The target was the anti-sigma factor antagonist from Bacteroidales.

Target sequence (possibly a single domain): MTMVIKLQEKEGIKIARLAELSRFTLSITEEIKNELKPLLSIPKTKLILDLEDITFIDSSGIGCIISLVKTAKSNDSTFKICCLNKDVATVFDLLHLQMILDIYPDVEAGIQSFRE

Starting antibody Fv, with heavy (HC) and light (LC) chains each numbered sequentially: VH: QVQLQQSGPRLVRPSQTLSLTCAISGDSVSSSRNDWNWIRQSPSRGLEWLGYTNYRSSWNNDYAVSVKSRITVNPDTSRNQFTLQLNSVTPEDTALYYCAREDYYRGFDYWGQGTLVTVSS VL: QSALTQPASVSGSPGQSITISCTGTSSAKLLHKYFSWYQQHPDKAPKVLLYYVKYRASGVSSRFSGSKSGNTASLTISGLQAEDQADYHCSSATLGGLNVFGGGTKLTVL

Predicted complex (target, then binder):
């Protein structure tokens, strides 16, 4: 529907925040993919997805994130996530997604991870 | 500049309800990022987490198993505060009680000043 | 009932490095990397030192560092100073979202 993604850039790193959105579910996954997959399809793209406002995620939302991870890997781009609240992080831990996702406490930690 | 200011009685008789209040400045009790917690400390048990309230599209609570049958943590958005009610107290509930803000990544980053509550007849 | 075990006490001399452990007990199903450390001086509320295993809170000296291996988080204090003498607490949460604290560690600086 409306614009849900705020995109910023710092130090050559793109930071995408799902603004004014608390639920990451099927209703928004196509818009997120349409906005972010083209970015990750450009080689050497560095993208942080900021989920600070997200308080709920379902299987469709998780599938969307996995699709972004795959797109990044296929194009030599790097996709990282930050700012999970405890409820969302619990879902990720239950599904063992921490094994395939690079997750950071905040945007600054995510940016710092690219300097290593 | 977040501050948590506690208030409430310091002496409670056995079988009564312990009630404490934590007033928040510099943040909102309805912030979707944070959990608002009560934690107590005693020489014999150290720090013991009791429970929280948070707002995630609706109000939610979780409580420690040890007190779950007796505890309620309530928000008050009009006064920007949250409360602890612990029913049917015994002398084993004597402790230093803290309120604390919790962020998933930053832990308990702001604490109230503490309220020593004695449960005695 | 604590899902986290800490040593009761640790001691060191000024200038030494010490490490305090915090181990999830049993098959504790703890949130991944959700470990934080708190310093508590006498008659004061705890103050967060480290969060998410290794990140320092604002104003915390780089002498404090954190790590994790398996279910054990570690706080390391290098270059011990007299002011480091305090109680140290670790915290985590279960997968159900219930918070837990370790039993606490008293650090004595000799």
């Amino acid at each position: 529907m409306t614009m849900v993604i705020k995109l910023q850039e710092k130090e050559g790193i793109k930071i995408a925040r799902l603004a004014e959105l608390s639920r990451f579910t099927l209703s928004i996954t196509e818009e997120i993919k349409n906005e972010l997959k083209p970015l990750l399809s450009i080689p050497k793209t560095k993208l942080i997805l900021d989920l600070e406002d997200i308080t709920f995620i379902d299987s469709s939302g998780i599938g969307c994130i996995i699709s972004l991870v795959k797109t990044a890997k296929s194009n030599d781009s790097t996709f990282k996530i930050c700012c999970l609240n405890k409820d969302v992080a619990t879902v990720f831990d239950l599904l063992h997604l921490q094994m395939i996702l690079d997750i950071y406490p905040d945007v600054e930690a995510g940016i710092q991870s690219f300097r290593e | 500049q977040v501050q948590l200011q506690q208030s409430g009685p310091r002496l409670v008789r056995p079988s009564q309800t312990l009630s404490l209040t934590c007033a928040i400045s510099g943040d909102s009790v309805s912030s979707s990022r944070n959990d608002w917690n009560w934690i107590r400390q005693s020489p014999s048990r150290g720090l013991e987490w009791l429970g929280y309230t948070n707002y995630r599209s609706s109000w939610n609570n979780d409580y420690a198993v040890s007190v779950k049958s007796r505890i309620t943590v309530n928000p008050d958005t009009s006064r920007n505060q949250f409360t602890l009610q612990l029913n049917s107290v015994t002398p084993e509930d004597t402790a230093l009680y803290y309120c604390a803000r919790e962020d998933y990544y930053r832990g308990f980053d702001y604490w109230g000043q503490g309220t020593l509550v004695t449960v005695s007849s | 009932q604590s899902a986290l075990t800490q040593p009761a006490s640790v001691s060191g001399s000024p200038g030494q490095s010490i490490t305090i452990s915090c181990t999830g007990t049993s098959s504790a199903k703890l949130l991944h990397k959700y470990f934080s450390w708190y310093q508590q001086h006498p008659d004061k509320a705890p103050k967060v030192l480290l969060y998410y295993v290794k990140y320092r809170a604002s104003g915390v000296s780089s002498r404090f560092s954190g790590s994790k291996s398996g279910n054990t988080a570690s706080l390391t204090i290098s270059g011990l100073q007299a002011e480091d003498q305090a109680d140290y607490h670790c915290s985590s949460a279960t997968l159900g979202g219930l918070n837990v604290f370790g039993g606490g560690t008293k650090l004595t600086v000799l």

All structures and binding outcomes were computed predictions, not measurements.

## Round 1: HC R33K and LC L95M

With HC R33K and LC L95M, the Fv was predicted to bind far more weakly. The CDR-H1 arginine had hydrogen-bonded to the backbone of target C83, and the CDR-L3 leucine had rested against target D93. The variant could not be placed reliably, and neither mutation could be blamed alone. The starting design remained the incumbent.

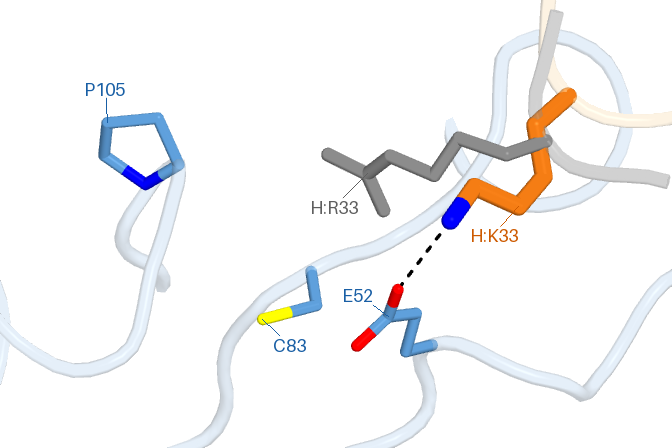
HC R33K near target E52, C83 and P105, with the old side chain gray, the new one orange and target residues blue. Each close-up shows one of several predicted models, with close polar atoms joined by dashes; the description keeps to bonds found in a majority of the models.

## Round 2: HC Y105T

HC Y105T greatly improved predicted binding and was carried forward. The CDR-H3 tyrosine had lain across target C83, L84, Y104 and P105, hydrogen-bonding to the L84 backbone. Threonine instead touched target P105 and bonded to its backbone.

HC R33 lost its bond, but new ones linked HC Y104 to the target E52 backbone and the LC G96 backbone to target T90, while LC L31 reached target A89. The smaller side chain probably let the surrounding loops settle better.

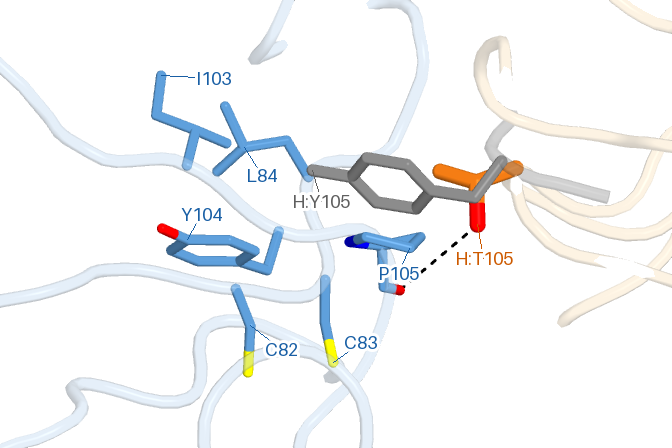
HC Y105T with target C83, L84, Y104 and P105.

## Round 3: HC N54Y and LC Y34H

Pairing HC N54Y with LC Y34H left predicted binding about unchanged, and the incumbent stayed. Neither side chain at HC 54 engaged the target consistently. LC Y34 had bonded to the target L84 backbone and leaned on K86 and A89, whereas histidine only grazed K86. Other contacts also lapsed, perhaps offset by HC R56 meeting target T55.

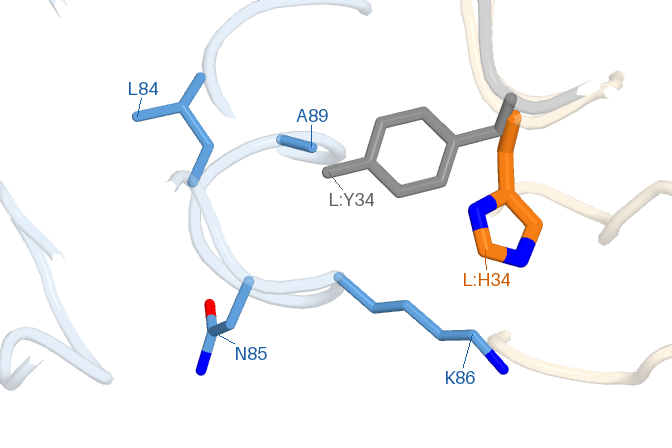
LC Y34H beside target L84, N85, K86 and A89.

## Round 4: LC L30S

Computed binding went down sharply with LC L30S, which was dropped. This CDR-L1 leucine had only brushed target D93, and serine made no lasting contact. However, neighbouring LC L31 came away from target K86 and A89, suggesting that LC L30 helped hold the loop in shape.

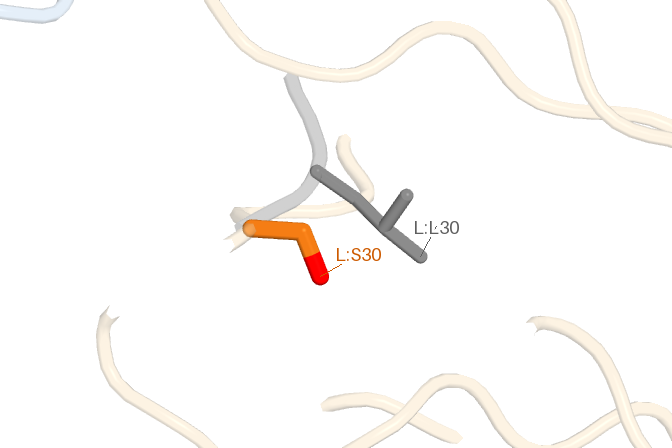
LC L30S, with the old binder superimposed on the new pose.

## Round 5: LC Y34H

LC Y34H alone made little difference to predicted binding and was not kept. The tyrosine's contacts again gave way to a glancing touch on target K86, while HC D35 gained a salt bridge to that lysine. Either the bridge compensated or the tyrosine contributed less than its contacts suggested.

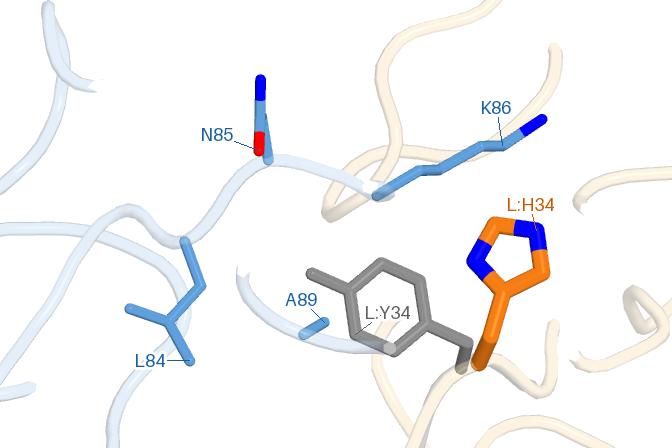
LC Y34H with target L84, N85, K86 and A89.

## Round 6: LC A93W

LC A93W was expected to hurt binding, so alanine stayed. Both residues sat against target K86, but with tryptophan, LC L31 lost contact with target K86 and A89, and HC T105 no longer nestled against target P105. The large ring may have crowded the interface, outweighing a new salt bridge from HC D35 to target K86.

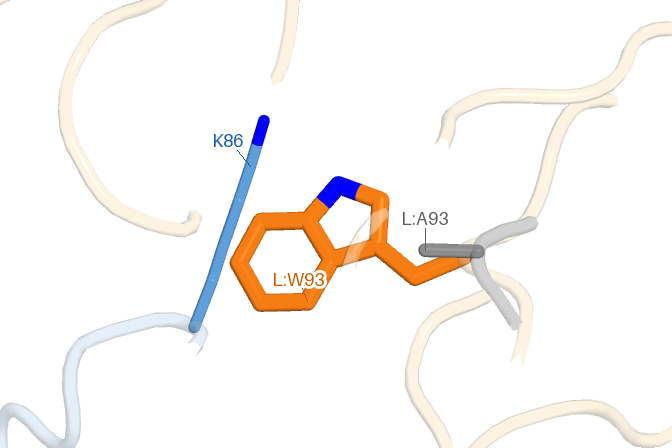
LC A93W next to target K86.

## Round 7: LC Y51R

LC Y51R was predicted to weaken binding severely and was discarded. This framework tyrosine had lain against target P105, and the arginine variant gave no dependable model of the complex. Aromatic rings pair well with proline, and a flexible, charged side chain was probably a poor substitute.

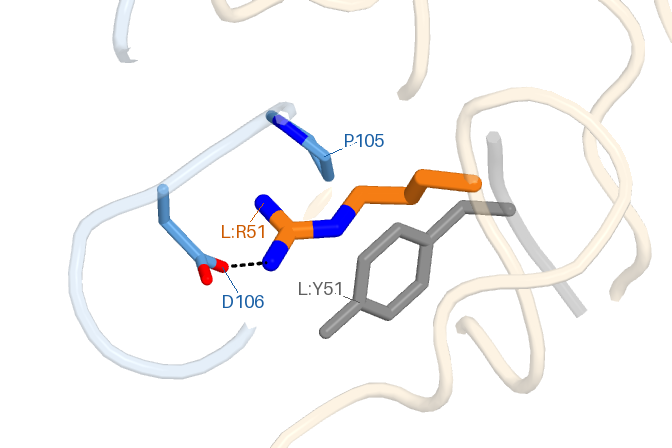
LC Y51R near target P105 and D106.

## Round 8: HC Y104H

With HC Y104H, computed binding went up, giving a new incumbent. Tyrosine had touched target E52, C83, L84 and N85 and bonded to the E52 backbone. Histidine kept only N85, while HC R56 gained contact with target T55. The contacts did not readily explain the gain, though a smaller polar residue may have fitted more easily.

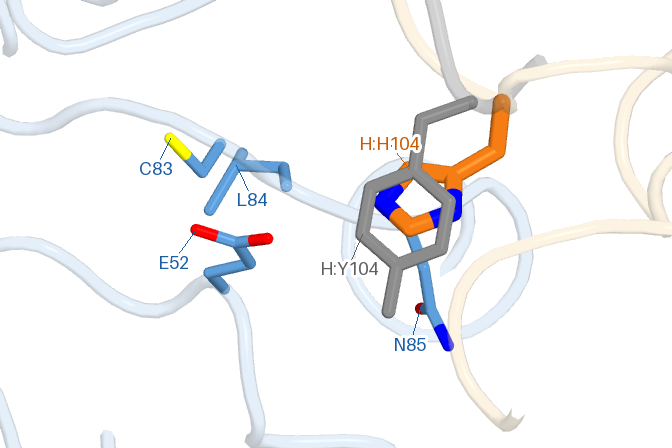
HC Y104H among target E52, C83, L84 and N85.

## Round 9: HC H104N and LC G97L

Together, HC H104N and LC G97L reduced predicted binding, and neither was kept. Asparagine stayed against target N85 and added a bond to the C83 backbone. Leucine touched target K86 and D87, but the backbone bonds from LC 97 to target K86 and from LC G96 to target T90 disappeared. CDR-L3 may have needed glycine's flexibility, although the mutations were not separated.

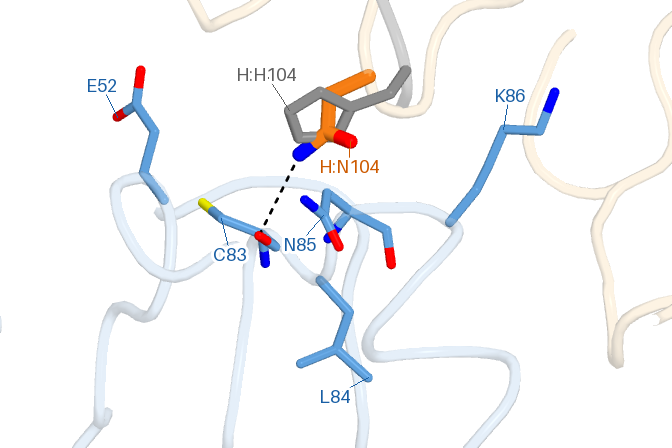
HC H104N with target C83, N85 and nearby residues.

## Round 10: HC R33Y and LC Y34E

The variant carrying HC R33Y and LC Y34E was predicted to bind much more weakly than the incumbent. HC R33 had by now formed a salt bridge with target E52; tyrosine still touched E52 and bonded to target D53, but could not pair charges. Glutamate at LC 34 kept none of the tyrosine's contacts, and LC G97 lost its bond to target K86. Either mutation could have caused the drop.

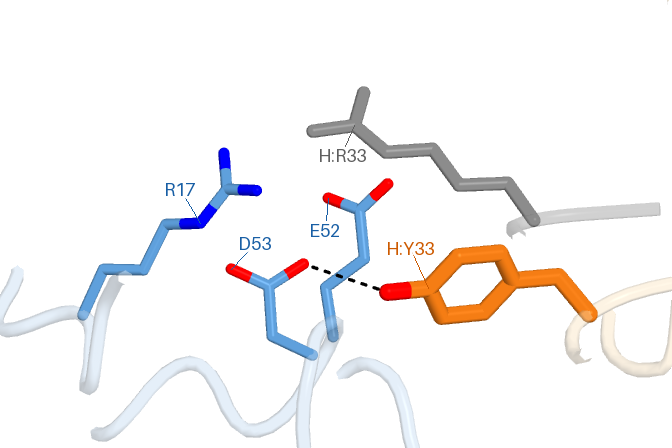
HC R33Y near target R17, E52 and D53.

## Round 11: LC Y52P

Predicted binding fell steeply with LC Y52P, and the incumbent stood. The tyrosine had covered target Y104 and P105, and no trustworthy placement emerged without it. Proline removed the aromatic surface and may also have distorted the CDR-L2 backbone.

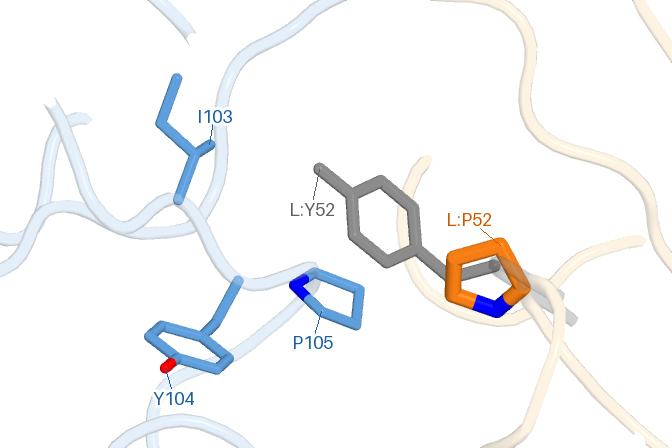
LC Y52P beside target I103, Y104 and P105.

## Round 12: HC Y52D and HC S57R

HC Y52D with HC S57R left computed binding roughly level, and the pair was not adopted. Aspartate gave up a faint contact with target K86. Serine had skimmed target S22, whereas arginine lay against target R23, bringing positive charges together. Added contact and repulsion may have cancelled, or these CDR-H2 positions mattered little.

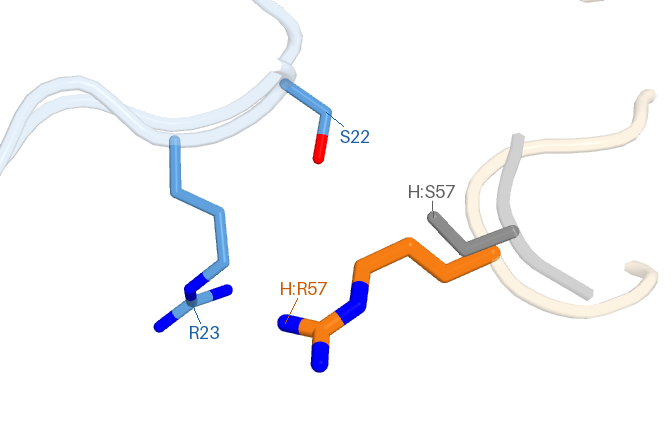
HC S57R near target S22 and R23.

## Round 13: LC L31S and LC Y34Q

LC L31S plus LC Y34Q was expected to hurt binding badly and was rejected. Leucine had spanned target K86, A89 and T90, with the tyrosine alongside, and neither replacement held the target. The Fv shifted, gaining contacts around target Y104 and D106 but losing the salt bridge from HC E102 to target K86. Loss of nonpolar surface in CDR-L1 was a plausible cause.

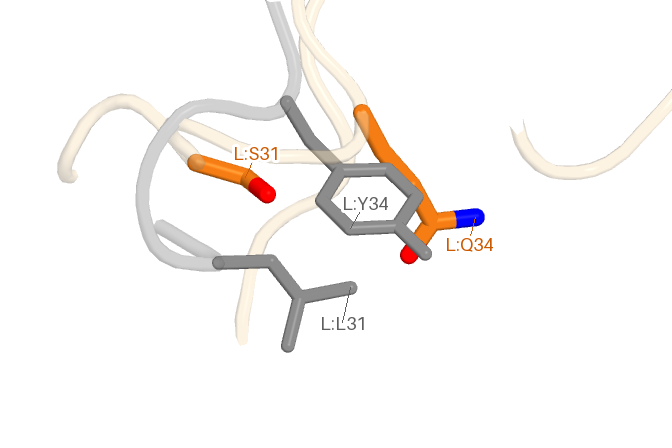
LC L31S and LC Y34Q, with the old binder overlaid on the new pose.

## Round 14: HC R106K

After HC R106K, predicted binding was essentially unchanged, so arginine stayed. Lysine fitted less closely against target D106 but preserved the salt bridge, suggesting that charge mattered more than shape here.

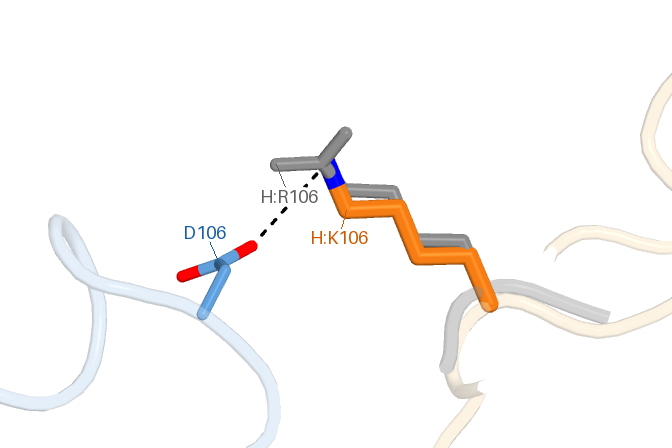
HC R106K facing target D106.

## Round 15: HC H104W and LC N99Q

Combining HC H104W and LC N99Q was predicted to weaken binding, leaving the incumbent in place. Tryptophan reached target E52 and T55 as well as N85. The longer amide at LC 99 lost the hydrogen bond to target K86, as did the LC G97 backbone. Bulk at HC 104, a looser hold on the lysine, or both may have been responsible.

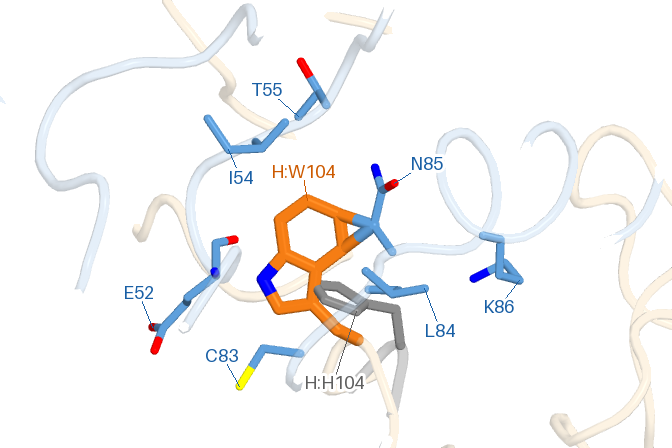
HC H104W with target E52, T55, N85 and their neighbours.

## Round 16: HC H104Q and LC Y34H

With HC H104Q and LC Y34H, the Fv was predicted to bind more tightly and became the incumbent. Glutamine stayed against target N85 and added a hydrogen bond to the K86 backbone. LC H34 gave up target L84 and A89 but rested on K86, and LC K33 gained a bond to the target I103 backbone. The earlier neutrality of LC Y34H hinted at a role for glutamine, but HC H104Q was never tried alone.

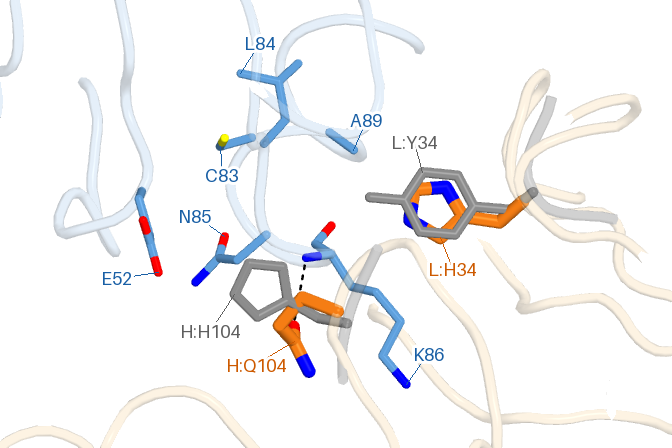
HC H104Q and LC Y34H around target L84, N85, K86 and A89.

## Best design and target preferences

The best design came from round 16. It differed from the start by HC Y104Q, HC Y105T and LC Y34H, and was predicted to bind far more tightly, with a confidently modelled interface.

Final sequence: VH: QVQLQQSGPRLVRPSQTLSLTCAISGDSVSSSRNDWNWIRQSPSRGLEWLGYTNYRSSWNNDYAVSVKSRITVNPDTSRNQFTLQLNSVTPEDTALYYCAREDQTRGFDYWGQGTLVTVSS VL: QSALTQPASVSGSPGQSITISCTGTSSAKLLHKHFSWYQQHPDKAPKVLLYYVKYRASGVSSRFSGSKSGNTASLTISGLQAEDQADYHCSSATLGGLNVFGGGTKLTVL

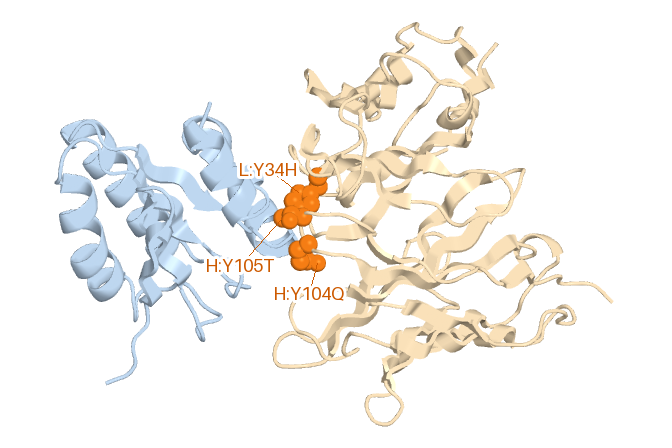
The final complex, with the target pale blue, the binder pale orange and side chains that differ from the start as orange spheres.

The predictions favored surrounding target K86 with acidic side chains at HC D35 and E102 and hydrogen-bond partners at HC Q104, LC N99 and the LC G97 backbone. Around target P105 they favored aromatic rings at LC Y51, Y52 and Y55, with a compact threonine at HC 105. Leucines at LC 31 and 95 covered the target helix around T90, with LC L30 apparently supporting CDR-L1, and LC H32 bonded to target D93 and Q98. Positive charges at HC 33 and 106 met target E52 and D106, and lysine served about as well as arginine at HC 106.

The predictions argued against tyrosine at HC 104 or 105, tryptophan at LC 93, serine at LC 30, and removing the rings at LC 51 or 52. Paired mutations that broke the CDR-L3 bonds to target K86 or stripped CDR-L1 of nonpolar surface also fared poorly. At HC 104 and 105, modest polar side chains were preferred even though larger rings touched more of the target.